A tryptophan on a loop of the target, a nitroreductase family deazaflavin-dependent oxidoreductase from the Terrabacteria group, marked the site studied here: its indole ring lay against the β-sheet of a 64-residue minibinder. All structures and effects on binding were computed rather than measured.

Target sequence: MLNNHHTLEAGKHFSSDAQVSPDCVTPATKGSGCGWASIERTFKEGEWFLVSDWNKEIVEEFRGNKGIVGGRFEGKPVLLMTTTGAKSGQHRINPAMYLGEGERIMVFATKGGAPTNPDWYHNLVANPLVTVEVGEETFEATAAILAGEERDRVYARQAELYPQFKEYEEKTTRTIPVVELTRQS

Starting binder sequence: QFPYDSPDTEYFLRPQKDGTVDLKISYKGREEIFHNMTLAEILREKSDKLSENVRDTIEFMANQ

This is the structural model for those sequences.
Amino acid sequence: MLNNHHTLEAGKHFSSDAQVSPDCVTPATKGSGCGWASIERTFKEGEWFLVSDWNKEIVEEFRGNKGIVGGRFEGKPVLLMTTTGAKSGQHRINPAMYLGEGERIMVFATKGGAPTNPDWYHNLVANPLVTVEVGEETFEATAAILAGEERDRVYARQAELYPQFKEYEEKTTRTIPVVELTRQS
Amino acid sequence: QFPYDSPDTEYFLRPQKDGTVDLKISYKGREEIFHNMTLAEILREKSDKLSENVRDTIEFMANQ
């Protein structure tokens, strides 16, 4: 229990948390370990939140919780893709839902049913080499766009498991790309 | 109008009870606010006002 009695120590830091992460951001603690790995940060109705902070929390939760993300994604298979921006050249970490079939891993460029493909899809077309994290594994993969009957089959399987994928398909006239991520090693 | 890819441009969401959100784009004291949008509507209608990272993040949010 900390006797926090100041005041002008606005910059006071806490620490001790060796959450494997090289820059474990410490929560205001009070005695529990680095709770950030186990604590889902949630939006509060009526309050503004910074979009970049939300993404960081998802990535931190994934990495600190064996690849499991709670909240809106409770019980859903999520991976992290590190892609290279087609314009900027900067690496980006994109969480995504995936479908696993044996060793095959597929992701879906749904963009919530919007009429255009997401940026990460265009980035993968431009540079198909990606780093993928699934569960506790990290590996390099090559992205390939599924076509024809195989694309249709895989999308239908995802929509059977998660009905919102049928809604995305109904909201748009574009054929939503399905991308297979194949391990390089 | 806004330098949407500038690191000084910040993006905020404010959830509403009905499942929509408000989007705020802030740059050096100036703000643009768009009310009562779904994430899909933001991606469809405001995509040119988002940075790449913010578009990617909102895309993942939308895939719940």

The binder's first strand paired with the target backbone at Gly46, Phe49 and Val51, on either side of that tryptophan, Trp48. Its second helix ran past target Arg92, Asp119 and Trp54 toward Tyr168, and its first helix touched target Lys111 and Pro115. Each trial made replacements in the incumbent, the best binder so far.

## Trial 1: Gln16Asn + Asp56Gly

Gln16Asn + Asp56Gly left predicted affinity about level and was not kept. Binder residue 16 lost a marginal contact with target Glu45. In the second helix, glycine gave up a hydrogen bond to target Asn94 but also removed a negative charge near target Asp119, effects that may have cancelled.

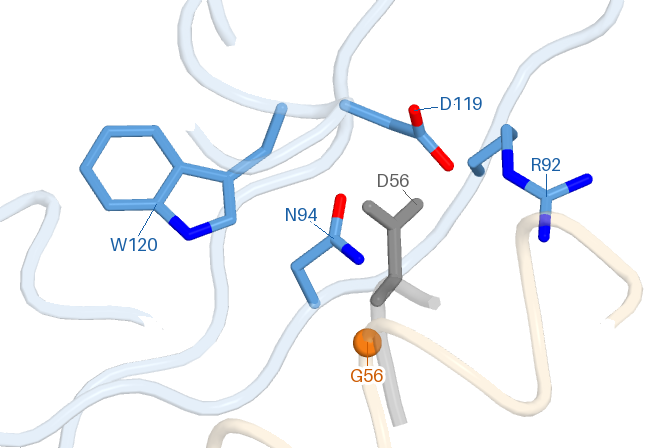
Asp56Gly is shown with the old side chain in gray, the new residue in orange and target Arg92, Asn94, Asp119 and Trp120 in blue. Throughout, dashed lines are the polar contacts of just the one model drawn; the description keeps to bonds found in a majority of the models.

## Trial 2: Phe60Tyr

With Phe60Tyr, predicted affinity fell sharply, and the incumbent stayed. The phenylalanine, on the second helix, had nestled among target Trp54, Ile58, Phe73, Val78, Pro95 and Ala96. Tyrosine found no lasting contact and the binder shifted, suggesting that this nonpolar pocket accommodated a hydroxyl poorly.

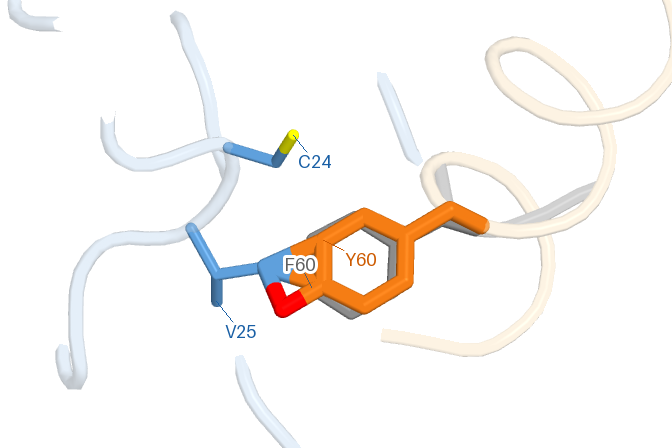
Phe60Tyr is shown with target Cys24 and Val25, the old binder overlaid on the new pose.

## Trial 3: Leu23Phe + Asp56Tyr

Leu23Phe + Asp56Tyr was about as likely to bind as the incumbent, by the model, and was set aside. Either residue at binder position 23 only grazed target Trp48. Tyr56 hydrogen-bonded to target Thr83 and Asn123, but the binder moved and its Phe60 lost target Trp54 and Ile58, perhaps offsetting the gain.

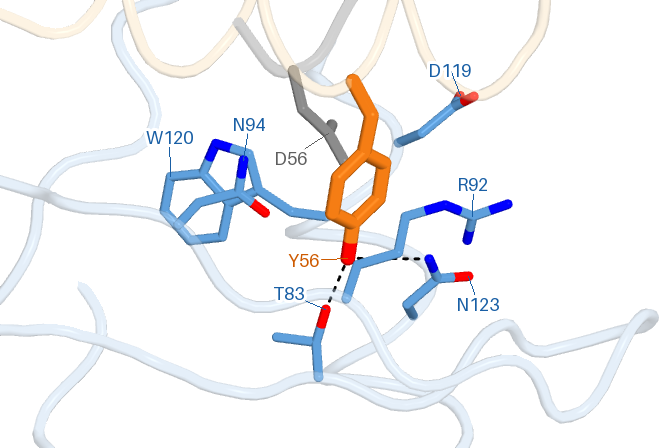
Asp56Tyr is shown with target Thr83, Arg92, Asn94, Asp119, Trp120 and Asn123.

## Trial 4: Asn63Asp

Asn63Asp raised predicted affinity and was carried forward. At the end of the second helix, aspartate retained the hydrogen bond to target Thr110, added backbone hydrogen bonds with target Gln164 and Tyr168, and rested against the latter. The helix end was probably better anchored as a result.

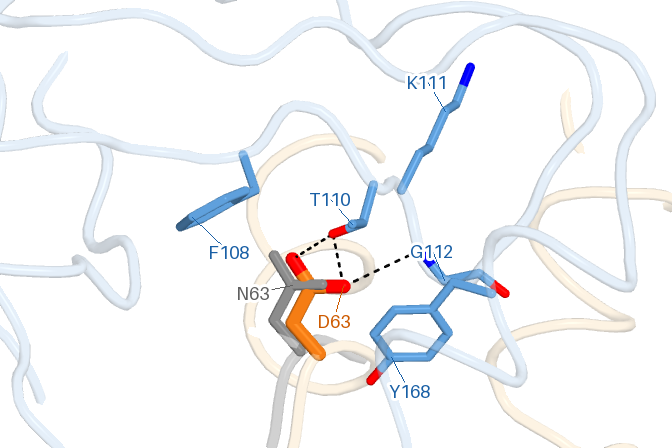
Asn63Asp is shown with target Phe108, Thr110, Lys111, Gly112 and Tyr168.

## Trial 5: Arg14Val

Arg14Val made the design far less likely to bind, by the model, and was discarded. The first-strand arginine had lain along target Gly46, Glu47 and Trp48, whereas valine reached only Trp48. Although valine generally suits strands, its short, branched side chain apparently covered too little of this loop.

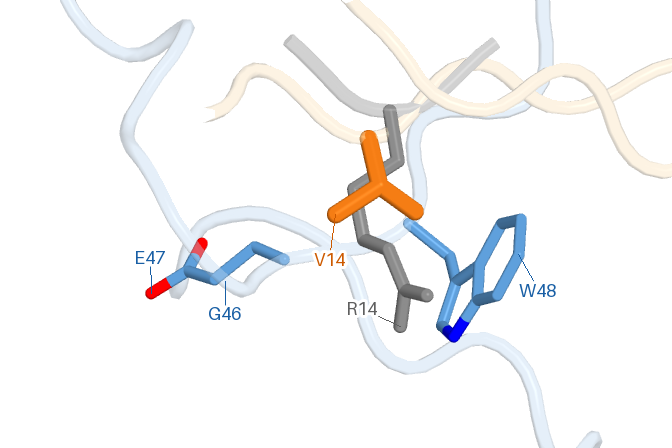
Arg14Val is shown with target Gly46, Glu47 and Trp48.

## Trial 6: Phe60Ala

Predicted affinity fell with Phe60Ala, and the incumbent stood. Alanine still touched target Trp54 but not Phe73, Val78, Pro95 or Ala96, presumably leaving much of the pocket empty.

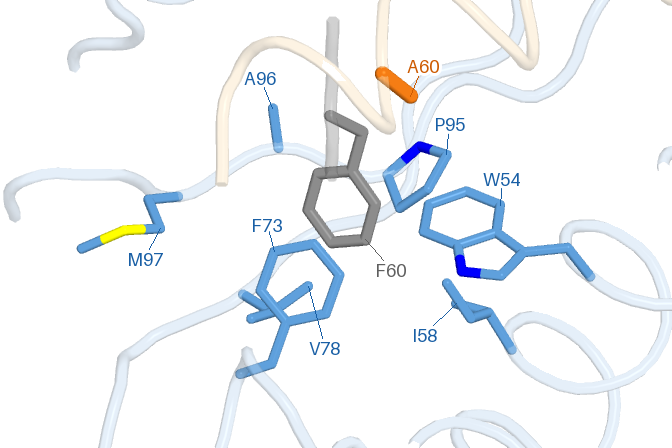
Phe60Ala is shown with target Trp54, Ile58, Phe73, Val78, Pro95, Ala96 and Met97.

## Trial 7: Phe60Glu

Phe60Glu caused a large fall in predicted affinity and was rejected. Glutamate hydrogen-bonded to target Asn55 and kept only Pro95 of the phenylalanine's partners, while the binder changed position. The cost of burying a carboxylate among nonpolar groups was a likely cause.

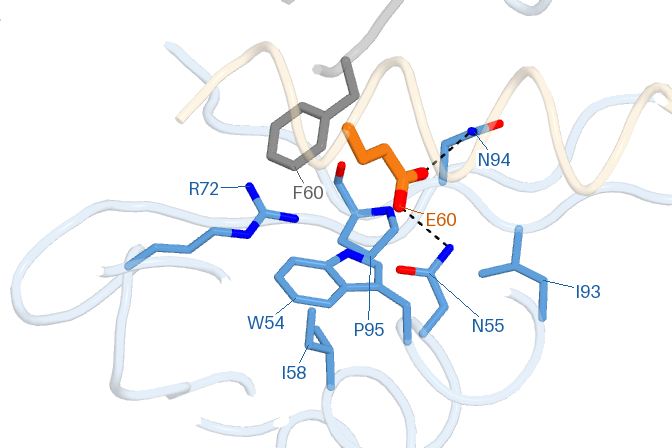
Phe60Glu is shown with target Trp54, Asn55, Ile58, Arg72 and Pro95.

## Trial 8: Asp56Gly + Asp63Asn

Asp56Gly + Asp63Asn was less likely to bind, by the model, and was dropped. Gly56 forfeited a salt bridge to target Arg92 and a hydrogen bond to target Asn94. Asn63 no longer bonded to target Gln164 or leaned on Tyr168, though its backbone bond to the latter remained. Trials 1 and 4 pointed to the reversal at position 63 as the likelier cause.

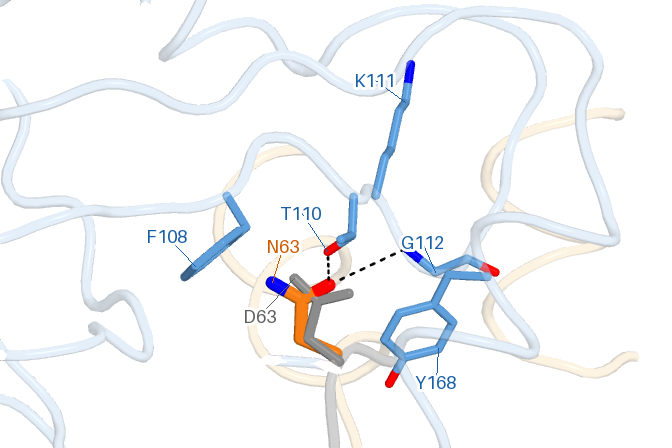
Asp63Asn is shown with target Phe108, Thr110, Lys111, Gly112 and Tyr168.

## Trial 9: Arg44Phe

With Arg44Phe, predicted affinity rose, giving a new incumbent. The first-helix arginine had touched only target Pro115, while phenylalanine spread across target Gly113, Ala114, Pro115 and Lys171. A flat, nonpolar ring plausibly suited the small residues of that loop better than a flexible, charged chain.

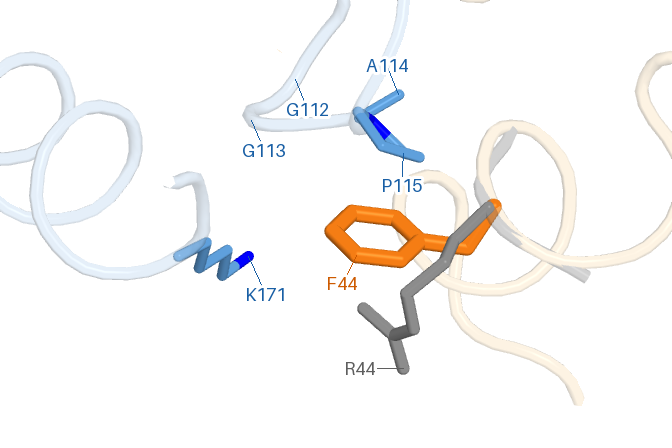
Arg44Phe is shown with target Gly112, Gly113, Ala114, Pro115 and Lys171.

## Trial 10: Arg55Lys

Arg55Lys lowered predicted affinity steeply and was not retained. Both residues formed a salt bridge from the second helix to target Asp119, so their direct contacts did not explain the size of the fall. Hydrogen bonds lost elsewhere, to target Lys111, Trp120 and Tyr168, may have contributed.

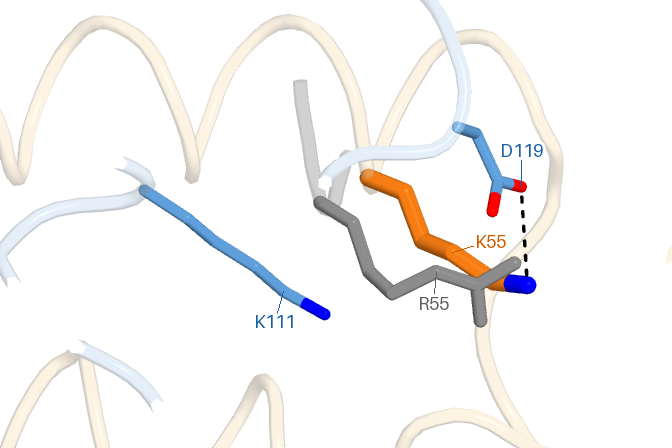
Arg55Lys is shown with target Lys111 and Asp119.

## Trial 11: Tyr11His

Tyr11His made the design more likely to bind, by the model, and joined the incumbent. Histidine preserved the first strand's backbone pairing with target Val51 but, in this structure, lacked the tyrosine's packing against it. The contacts offered no clear reason for the gain.

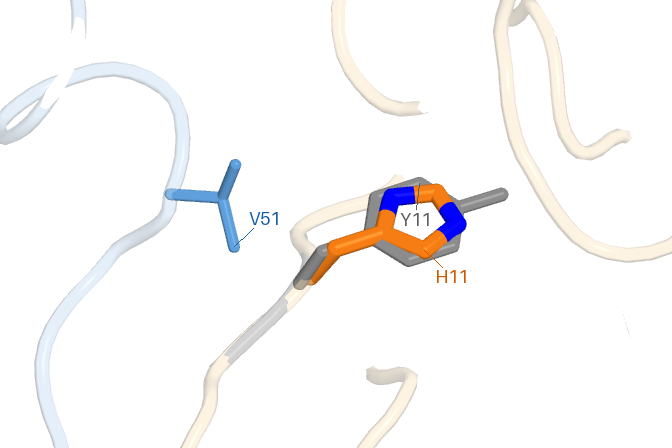
Tyr11His is shown with target Val51.

## Trial 12: Glu52His

Glu52His reduced predicted affinity, leaving the incumbent in place. On the second helix, histidine exchanged the salt bridge with target Arg92 for a hydrogen bond to target Asp119. The ion pair seemed worth more than that bond and the relief of repulsion from Asp119.

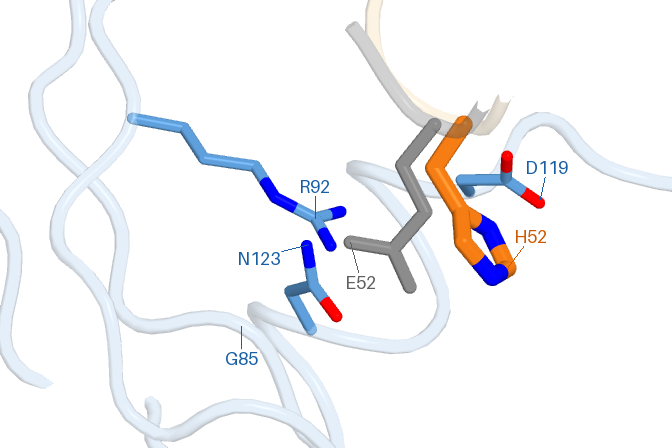
Glu52His is shown with target Gly85, Arg92, Asp119 and Asn123.

## Trial 13: Phe60Tyr + Asp63Asn

Phe60Tyr + Asp63Asn was much less likely to bind, by the model, and was discarded. Tyrosine this time retained the pocket contacts, while Asn63 lost target Met97 and Gln164 and bonded to target Thr110 and Gly112. Trials 2 and 4 suggested that both replacements contributed, the tyrosine perhaps by burying its hydroxyl.

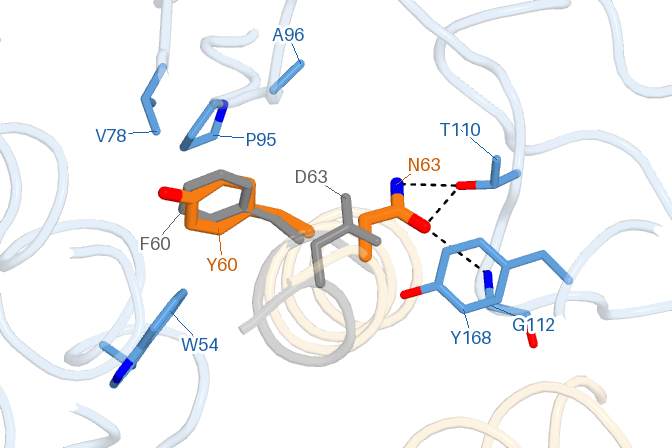
Phe60Tyr + Asp63Asn is shown with target Trp54, Val78, Pro95, Ala96, Thr110, Gly112 and Tyr168.

## Trial 14: Pro15Thr + Asp56Asn

After Pro15Thr + Asp56Asn, predicted affinity rose, and both were carried forward. Thr15 kept the first strand's backbone bond to target Gly46 but lost the proline's contacts with target Glu45 and Phe49. Asn56 left target Trp120 yet still bonded to Asn94, without placing a like charge beside target Asp119. That relief could have helped, but neither replacement was tested alone.

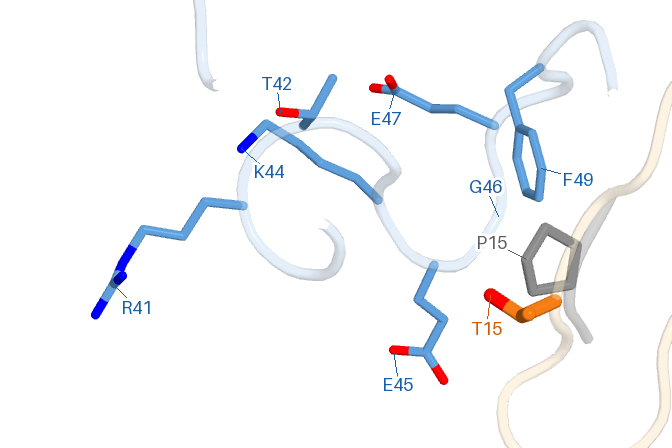
Pro15Thr is shown with target Lys44, Glu45, Gly46, Glu47 and Phe49.

## Trial 15: Arg14Asn

Arg14Asn had little effect on predicted affinity, so arginine stayed. Asparagine maintained contact with target Gly46, Glu47 and Trp48 and hydrogen-bonded to the loop's backbone. Taken with the valine result, this implied that covering the loop mattered more than positive charge.

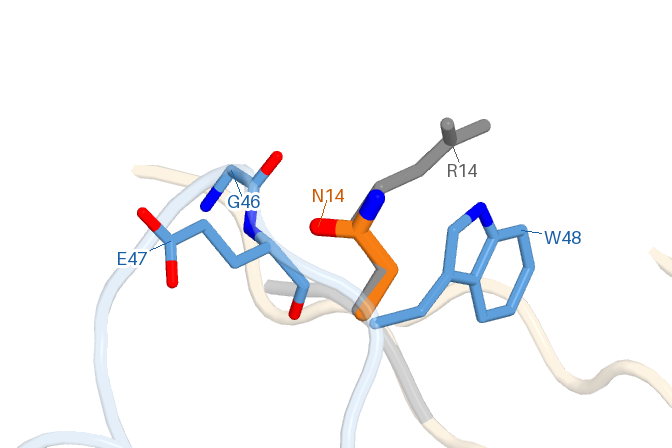
Arg14Asn is shown with target Gly46, Glu47 and Trp48.

## Trial 16: Leu43Pro + Glu52His

Leu43Pro + Glu52His sent predicted affinity sharply down and was rejected. Pro43 lost the leucine's faint contacts around target Lys111, and His52 lacked the salt bridge to target Arg92. The binder shifted, separating its Arg55 from target Asp119. Glu52His alone had cost less in an earlier incumbent, so proline may have added to the loss by distorting the first helix.

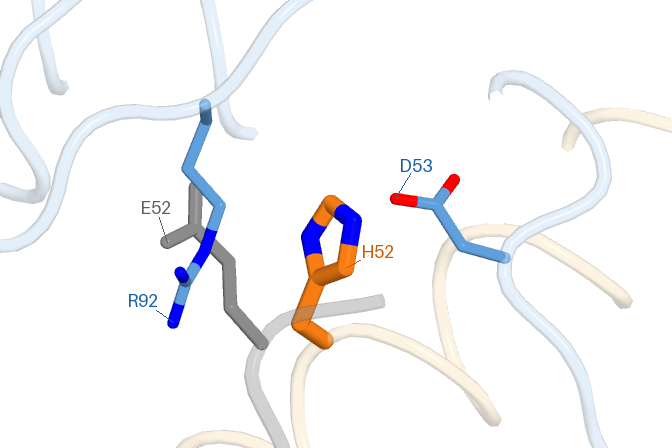
Glu52His is shown with target Asp53 and Arg92, the old binder overlaid on the new pose.

## Trial 17: Ala62Leu

Ala62Leu left predicted affinity essentially unchanged and was not adopted. Near the end of the second helix, either residue made a backbone hydrogen bond with target Tyr168, and the larger side chain found no new partner.

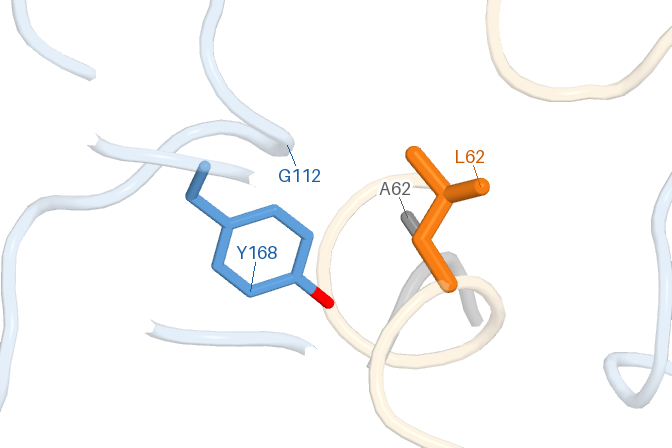
Ala62Leu is shown with target Gly112 and Tyr168.

## The resulting design

The best design carried Tyr11His + Pro15Thr + Arg44Phe + Asp56Asn + Asn63Asp. By the model, it was far more likely to bind than the starting binder, and its interface was predicted with confidence.

Final binder sequence: QFPYDSPDTEHFLRTQKDGTVDLKISYKGREEIFHNMTLAEILFEKSDKLSENVRNTIEFMADQ

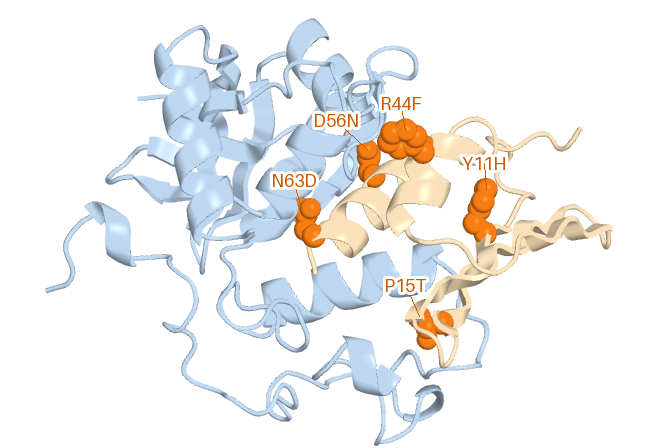
The final complex is shown with the target in pale blue, the binder in pale orange and the side chains that differ from the start as orange spheres.

## What the predictions favored

The predictions favored phenylalanine at binder position 60, in the nonpolar pocket around target Trp54, Phe73 and Pro95. On the same helix, they favored Glu52 and Arg55 opposite target Arg92 and Asp119, respectively, and Asp63 against target Tyr168. Phenylalanine was preferred to arginine at binder position 44, over target Pro115. The first strand paired with the target backbone, with histidine preferred at position 11 and either arginine or asparagine at 14 to cover the target's Trp48 loop. Neutral Asn56, beside target Asn94, was favored in combination with binder Thr15.

The predictions argued against a small, charged or hydroxyl-bearing residue at binder position 60, and against valine at 14, histidine at 52, lysine at 55 and possibly proline at 43. Added bulk at 62, or at 23 and 56 together, brought no predicted benefit.